# Interface edits in a minibinder against a DUF1064 domain-containing protein

The target is a DUF1064 domain-containing protein: MKKQIQALGRLKTGQMNKTESAYCQHLELRKRAGEIAWYRFEGIKLRLADNTFYTPDFAVMLATGEMELHEVKGFWTDDARVKTKVAADQYPFRIIGVTVKPKKAGGGWNIEEF

Starting binder: SERERRIRELERRLAQFQDVERQIADFFLEPIKAQGGVSEELIAIMEKTKAPLAEEKIRLIKKVMQ

Modelled complex:
């Protein structure tokens, strides 16, 4: 019986891509640092209209009690950007878009406010 | 009528917020089931998370009453 294998199963689902997995590790470090109370991959599903839904990549609860929604993209399409803007207009949560900085630009994460 | 249309839109928006509140509450059920309780700190965080939704619901209701 290998408990180590089950511990790995507690992390990312097979639905996270590489960029989302890397960002999830970033969020975990912030949680361990006490900045985030909890986060959950695809933890909140938003209804934008009848039969139109949007699930941000991460629901993030700050230690302050504020909730944020983080959308992680390798690149933005117009359709994804529109859904994110509509969600930001309808809901009172801070919604940010997160993209990877190229190595030439120093690496890390770009943050866009919606 | 226009007022009836505004009321239907309000109902849709309130249902949207109720659904998010339910999903948030589900996050807090996990510690209760797993450990048999939640701390006062966790309860305070939950209440702070719901306050913006409550404020927005009030704002929407006032808008329809205009």
């Amino acid at each position: 019986m290998k408990k180590q294998i089950q511990a790995l199963g507690r992390l990312k689902t097979g639905q996270m891509n590489k960029t989302e997995s890397a960002y999830c590790q970033h969020l975990e470090l912030r949680k361990r640092a006490g900045e985030i109370a909890w986060y959950r991959f695809e933890g909140i599903k938003l209804r934008l209209a009848d039969n139109t839904f949007y699930t941000p990549d991460f629901a993030v609860m700050l230690a302050t009690g504020e909730m944020e929604l983080h959308e992680v993209k390798g690149f933005w399409t117009d359709d994804a950007r529109v859904k994110t803007k509509v969600a930001a207009d309808q809901y009172p949560f801070r919604i940010i878009g997160v993209t990877v900085k190229p190595k030439k630009a120093g690496g890390g994460w770009n943050i866009e406010e919606f | 009528s226009e007022r009836e249309r505004r009321i239907r839109e309000l109902e849709r928006r309130l249902a949207q917020f109720q659904d998010v509140e339910r999903q948030i509450a589900d996050f807090f059920l996990e510690p209760i089931k797993a450990q048999g309780g939640v701390s006062e700190e966790l309860i305070a965080i939950m209440e702070k998370t719901k306050a913006p939704l409550a404020e927005e619901k009030i704002r929407l209701i006032k808008k329809v009453m205009q």

All structures and outcomes here are computed rather than measured, and real binding may differ.

## Helix 1 beside target R47 and D89–F93

The predicted verdict on F17L is neutral. Binder F17 rests against target Y91, whereas leucine meets the neighboring P92 in a shifted pose. Binder V20 and I24 gain contact with target I44, while helix 2 gives up some contacts with target M61, G65 and P92. These changes may offset each other, and the starting design remains the parent.

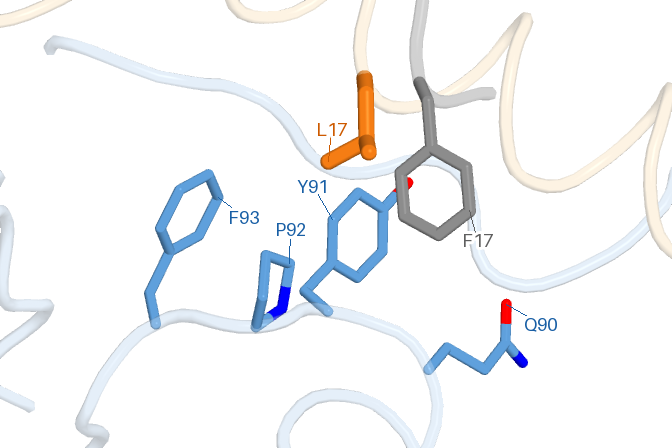
F17L is shown near target Y91, P92 and F93, with the old side chain in gray, the new one in orange and target residues in blue. Here and below, any dashes link polar atoms that lie close in one sampled model; the description keeps to bonds found in a majority of the models.

With Q16N, the binder is expected to bind more tightly. Asparagine, one methylene shorter, still lies against target R47 and Y91 but lacks glutamine's hydrogen bonds to Q90 and the R47 backbone. As the pose shifts, binder R13 moves its hydrogen bond from the backbone of target Q90 to that of D89 and forms a salt bridge there, while binder F17 moves from target Y91 to F93. The benefit may lie in this reseating of the helix. The mutant becomes the parent.

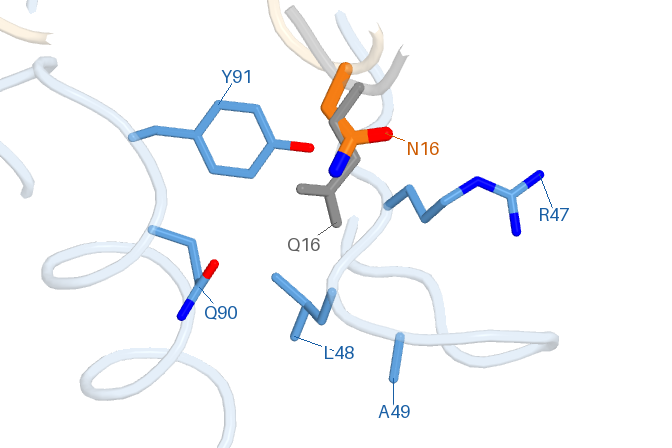
Q16N is shown with target R47, Q90 and Y91.

The N16M mutant may well bind less tightly than the parent, according to the prediction. Methionine keeps contact with target Y91 but exchanges R47 for Q90. The pose shifts, binder R13 returns from target D89 to the Q90 backbone, and binder F17 leaves target F93. Like glutamine, methionine is long and flexible, and its engagement of target Q90 may favor a poorer seating. The parent keeps N16.

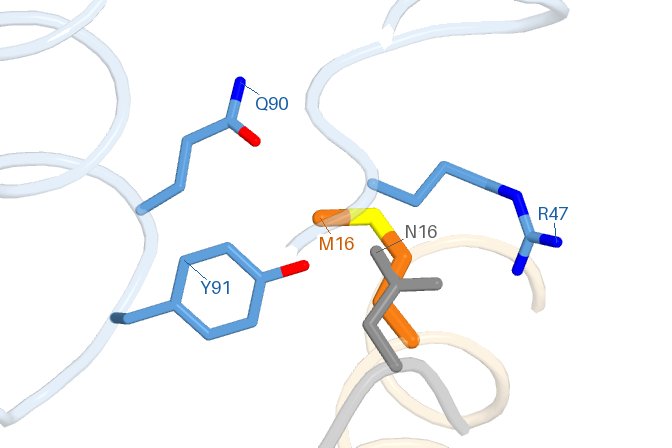
N16M appears beside target R47, Q90 and Y91.

## Around target W38, M61 and P92

P31V registers a predicted gain. Binder P31 has no stable target contact, whereas valine reaches target W38. In the shifted pose, binder R13 returns to the target Q90 backbone, binder F17 returns to target Y91, and binder T49 forms a backbone hydrogen bond with target G65. Valine offers nonpolar surface and restores the backbone NH that proline lacks, so either packing or a more regular helix 1 could be responsible. The edit is carried forward.

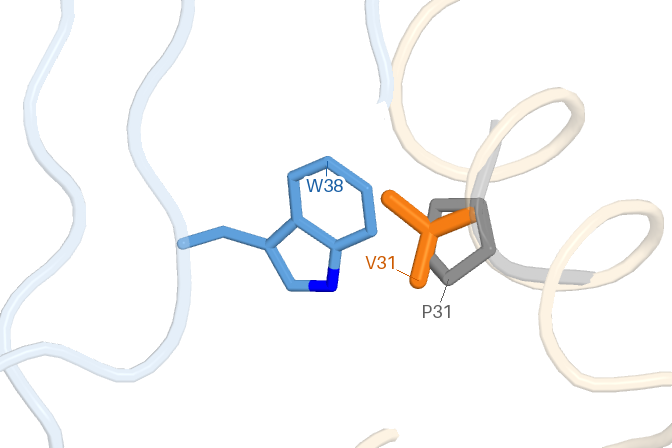
P31V is shown beside target W38, with the old binder laid onto the new pose.

With E56A, tighter binding is expected. Both glutamate and alanine at this helix 2 position contact target P92. The pose adjusts so that binder R12 hydrogen-bonds to target Q90 and binder R13 regains its links to target D89, while binder F17 leaves target Y91. Alanine favors helices and removes a charge beside a nonpolar ring, either of which may help. The parent now carries Q16N+P31V+E56A.

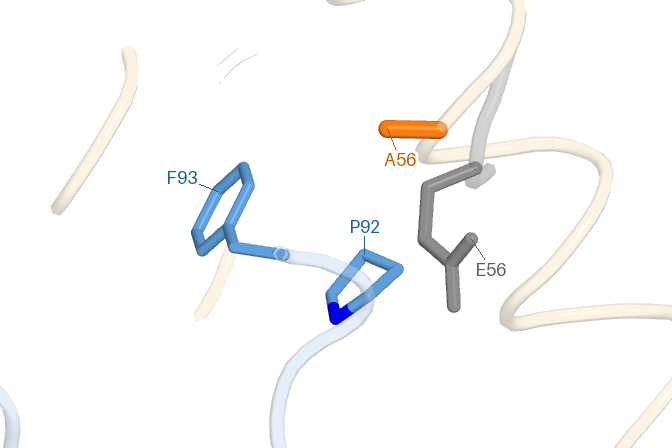
E56A is shown near target P92 and F93, with the old binder laid onto the new pose.

Added to this parent, P52G may well tighten predicted binding further. Binder P52 sits against target M61 and G65, whereas glycine only grazes G65. Binder K48 gains contact with target G65, and binder I45 loses target W38. These contacts do not explain the gain, although removing a proline from within helix 2 may relieve backbone strain. The edit joins the parent.

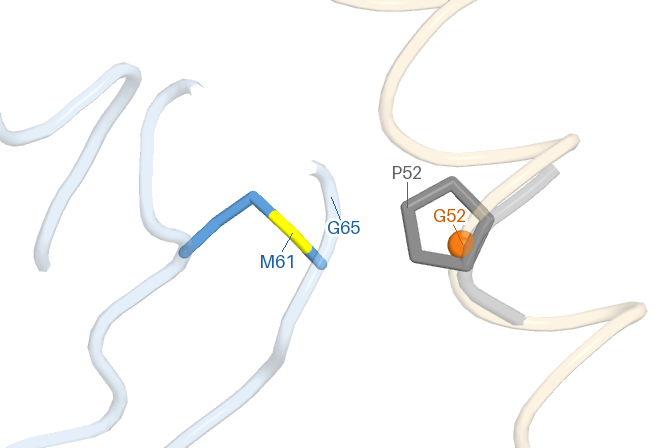
P52G appears with target M61 and G65.

For L60M, the computed verdict is neutral. Leucine and methionine both lie against target P92, and no other contact changes. Either nonpolar side chain seems adequate to cover the proline ring, so the parent keeps L60.

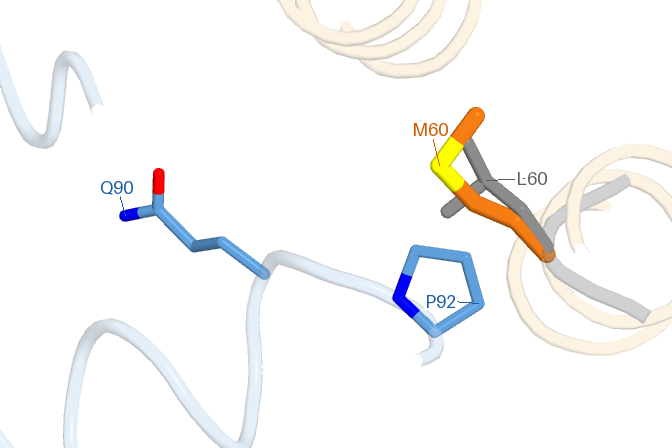
L60M is shown beside target Q90 and P92.

With I24Y, the binder is expected to bind less tightly. Tyrosine meets the same hydrophobic target residues as isoleucine: W38, I44 and M67. Nearby, binder F28 loses target W38 as binder I45 gains it, and binder K48 picks up target M61 and the A63 backbone. The larger ring and its polar hydroxyl may fit this patch less well than a compact aliphatic group. The parent retains I24.

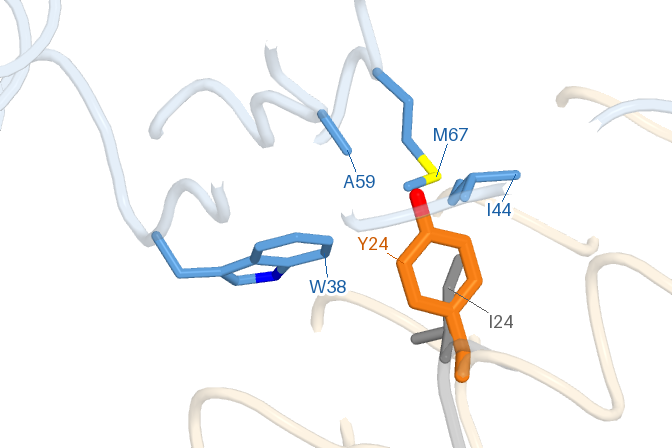
I24Y appears among target W38, I44 and M67.

Taken alone, F27A may well leave predicted binding as tight as the parent's. Binder F27 spans target W38 and R40, while alanine reaches only R40. Binder K48 gains a hydrogen bond to the target A63 backbone, and binder F28 again loses target W38, so that loss alone is unlikely to explain I24Y. The ring at position 27 appears dispensable, but the edit is not adopted.

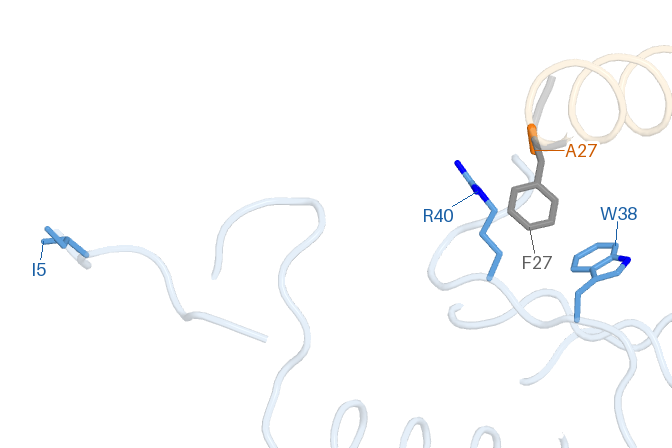
F27A is shown with target I5, W38 and R40.

## Helix 1 along target D89–F93

R13A comes out neutral in the prediction. Binder R13 forms a salt bridge and a backbone hydrogen bond with target D89 and leans on Q90, whereas alanine makes no lasting contact. Elsewhere, binder F27, V31 and E41 gain contacts with target L8, A7 and I5, respectively. These may compensate, or the arginine's polar links may contribute little, which cautions against crediting them for earlier gains. The parent is unchanged.

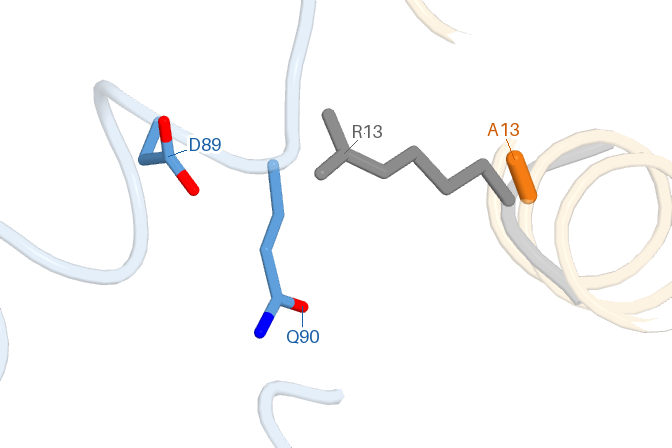
R13A appears beside target D89 and Q90.

With F17L, now made in the current parent, the binder is expected to bind just as tightly. Leucine preserves phenylalanine's contacts with target P92 and F93, and the other contacts hold. Together with the earlier result, this suggests that the position does not require an aromatic ring. The parent keeps F17.

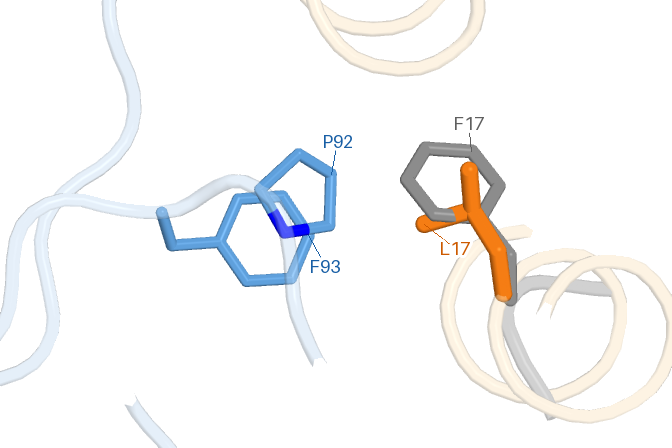
F17L is shown against target P92 and F93.

## Helix 2 along target M61–M67

The K48S mutant may well match the parent in modelled affinity. Binder K48 lies along target loop residues A63 and G65, which the shorter serine scarcely reaches. Nothing else changes to compensate, suggesting that neither lysine's length nor its charge matters much here. The edit is not carried forward.

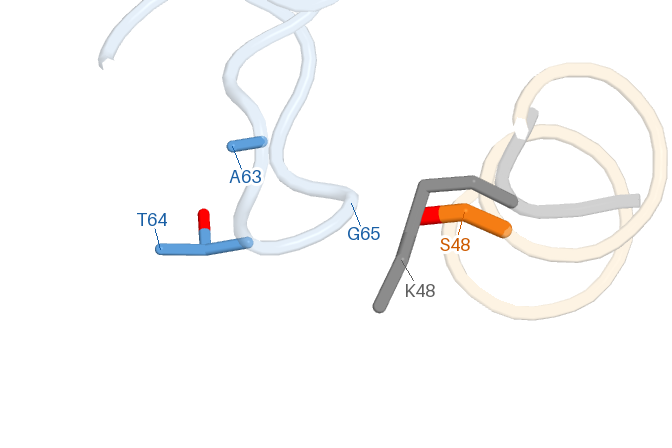
K48S appears near target A63, T64 and G65.

The verdict on T49F is a predicted loss. Binder T49 hydrogen-bonds to target W38 and touches M61. Phenylalanine keeps target M61 and adds M67 but cannot make that hydrogen bond, and binder F28 also loses target W38. A small side chain with a hydroxyl probably suits the edge of the tryptophan better than added hydrophobic bulk. The parent retains T49.

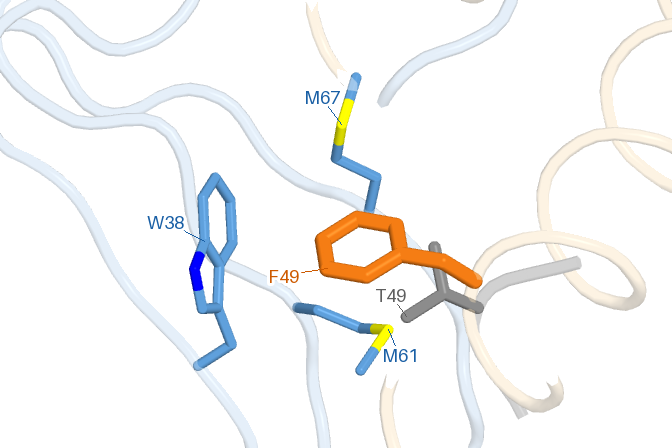
T49F is shown with target W38, M61 and M67.

## Helix 1 near target Y91 and P92

With N16Y, binding is expected to stay about as tight. Tyrosine maintains the contacts with target R47 and Y91 and adds L48. Binder R13 stops leaning on target Q90, while binder F27 and E41 reach target L8 and I5. Size alone therefore cannot explain position 16. Asparagine and tyrosine both contact target R47 without engaging Q90, which may distinguish them from glutamine and methionine. The parent keeps N16.

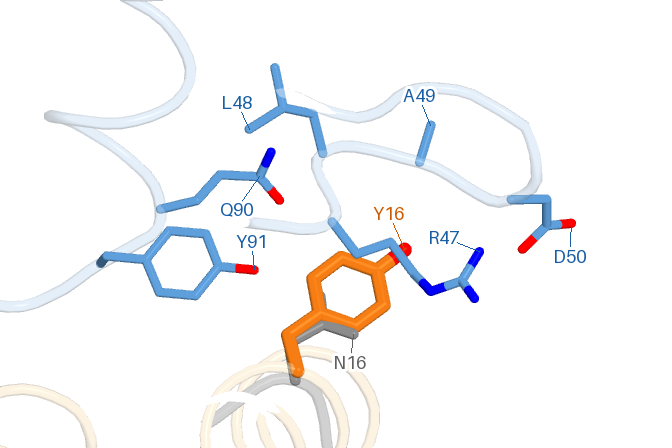
N16Y appears among target R47, L48, Q90 and Y91.

On its own, A15E may well leave computed affinity where it is. Neither alanine nor glutamate holds a contact with the target, and the interface is unaltered. The added charge is probably accommodated by solvent. The edit is not retained.

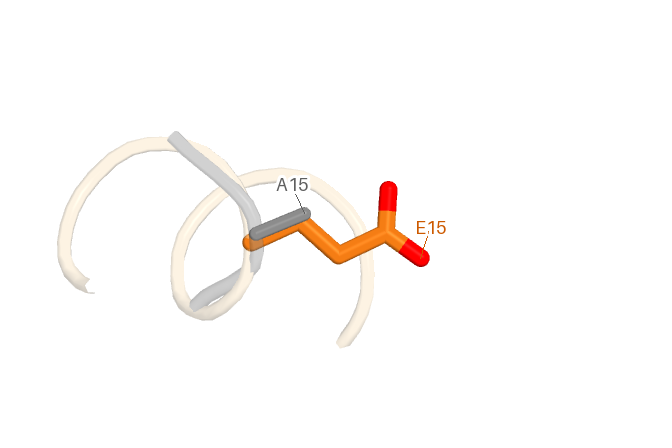
A15E is shown with no target residue close enough to be drawn.

F17V receives a neutral prediction. Valine keeps contact with target P92 but loses F93, and binder V20 loses target Y91. Phenylalanine, leucine and valine all touch target P92 in this background, so modest nonpolar coverage may suffice. The parent stays as it is.

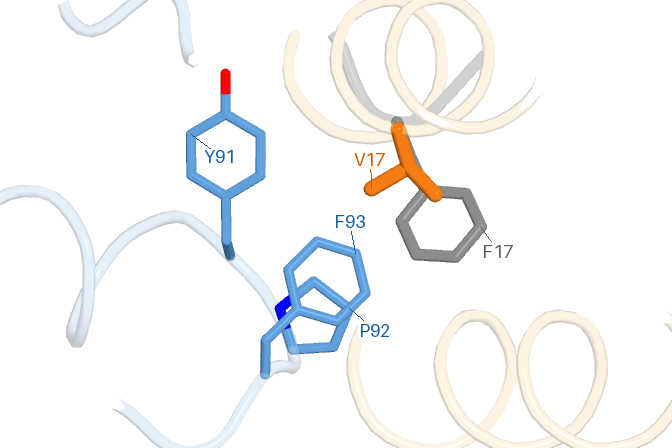
F17V is shown beside target Y91, P92 and F93.

## The whole interface

The best design carries Q16N+P31V+P52G+E56A. It ranks far above the starting binder in the predictions, and its interface is modelled with confidence.

Final binder: SERERRIRELERRLANFQDVERQIADFFLEVIKAQGGVSEELIAIMEKTKAGLAEAKIRLIKKVMQ

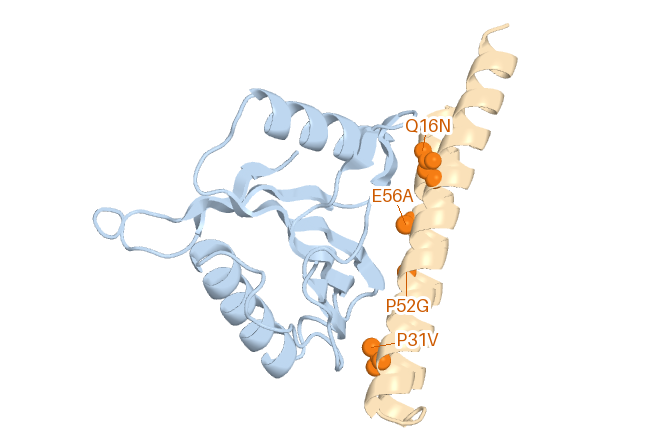
The final complex is shown with the target in pale blue, the binder in pale orange and the side chains that differ from the start as orange spheres.

The predictions favor a binder that covers the target's hydrophobic surface at W38, I44, M67 and Y91–F93. Binder V20 and I24 supply compact aliphatic packing there, with F28 against target W38, and binder position 49 does better with a small hydrogen-bonding side chain. Position 16 suits asparagine or tyrosine against target R47 and Y91. Around target P92, alanine is preferred to glutamate at binder position 56, while positions 17 and 60 accept each nonpolar residue tried.

Polar contacts surround this core. Binder Q23 hydrogen-bonds to the target K45 backbone, and binder E30, R59 and K63 pair with target R40, E66 and D89, respectively, although no mutant tests these links. Binder R13, F27 and K48 can each be shortened without predicted cost. The predictions disfavor helix prolines at binder positions 31 and 52, glutamine or methionine at 16, and bulky aromatic replacements at 24 and 49.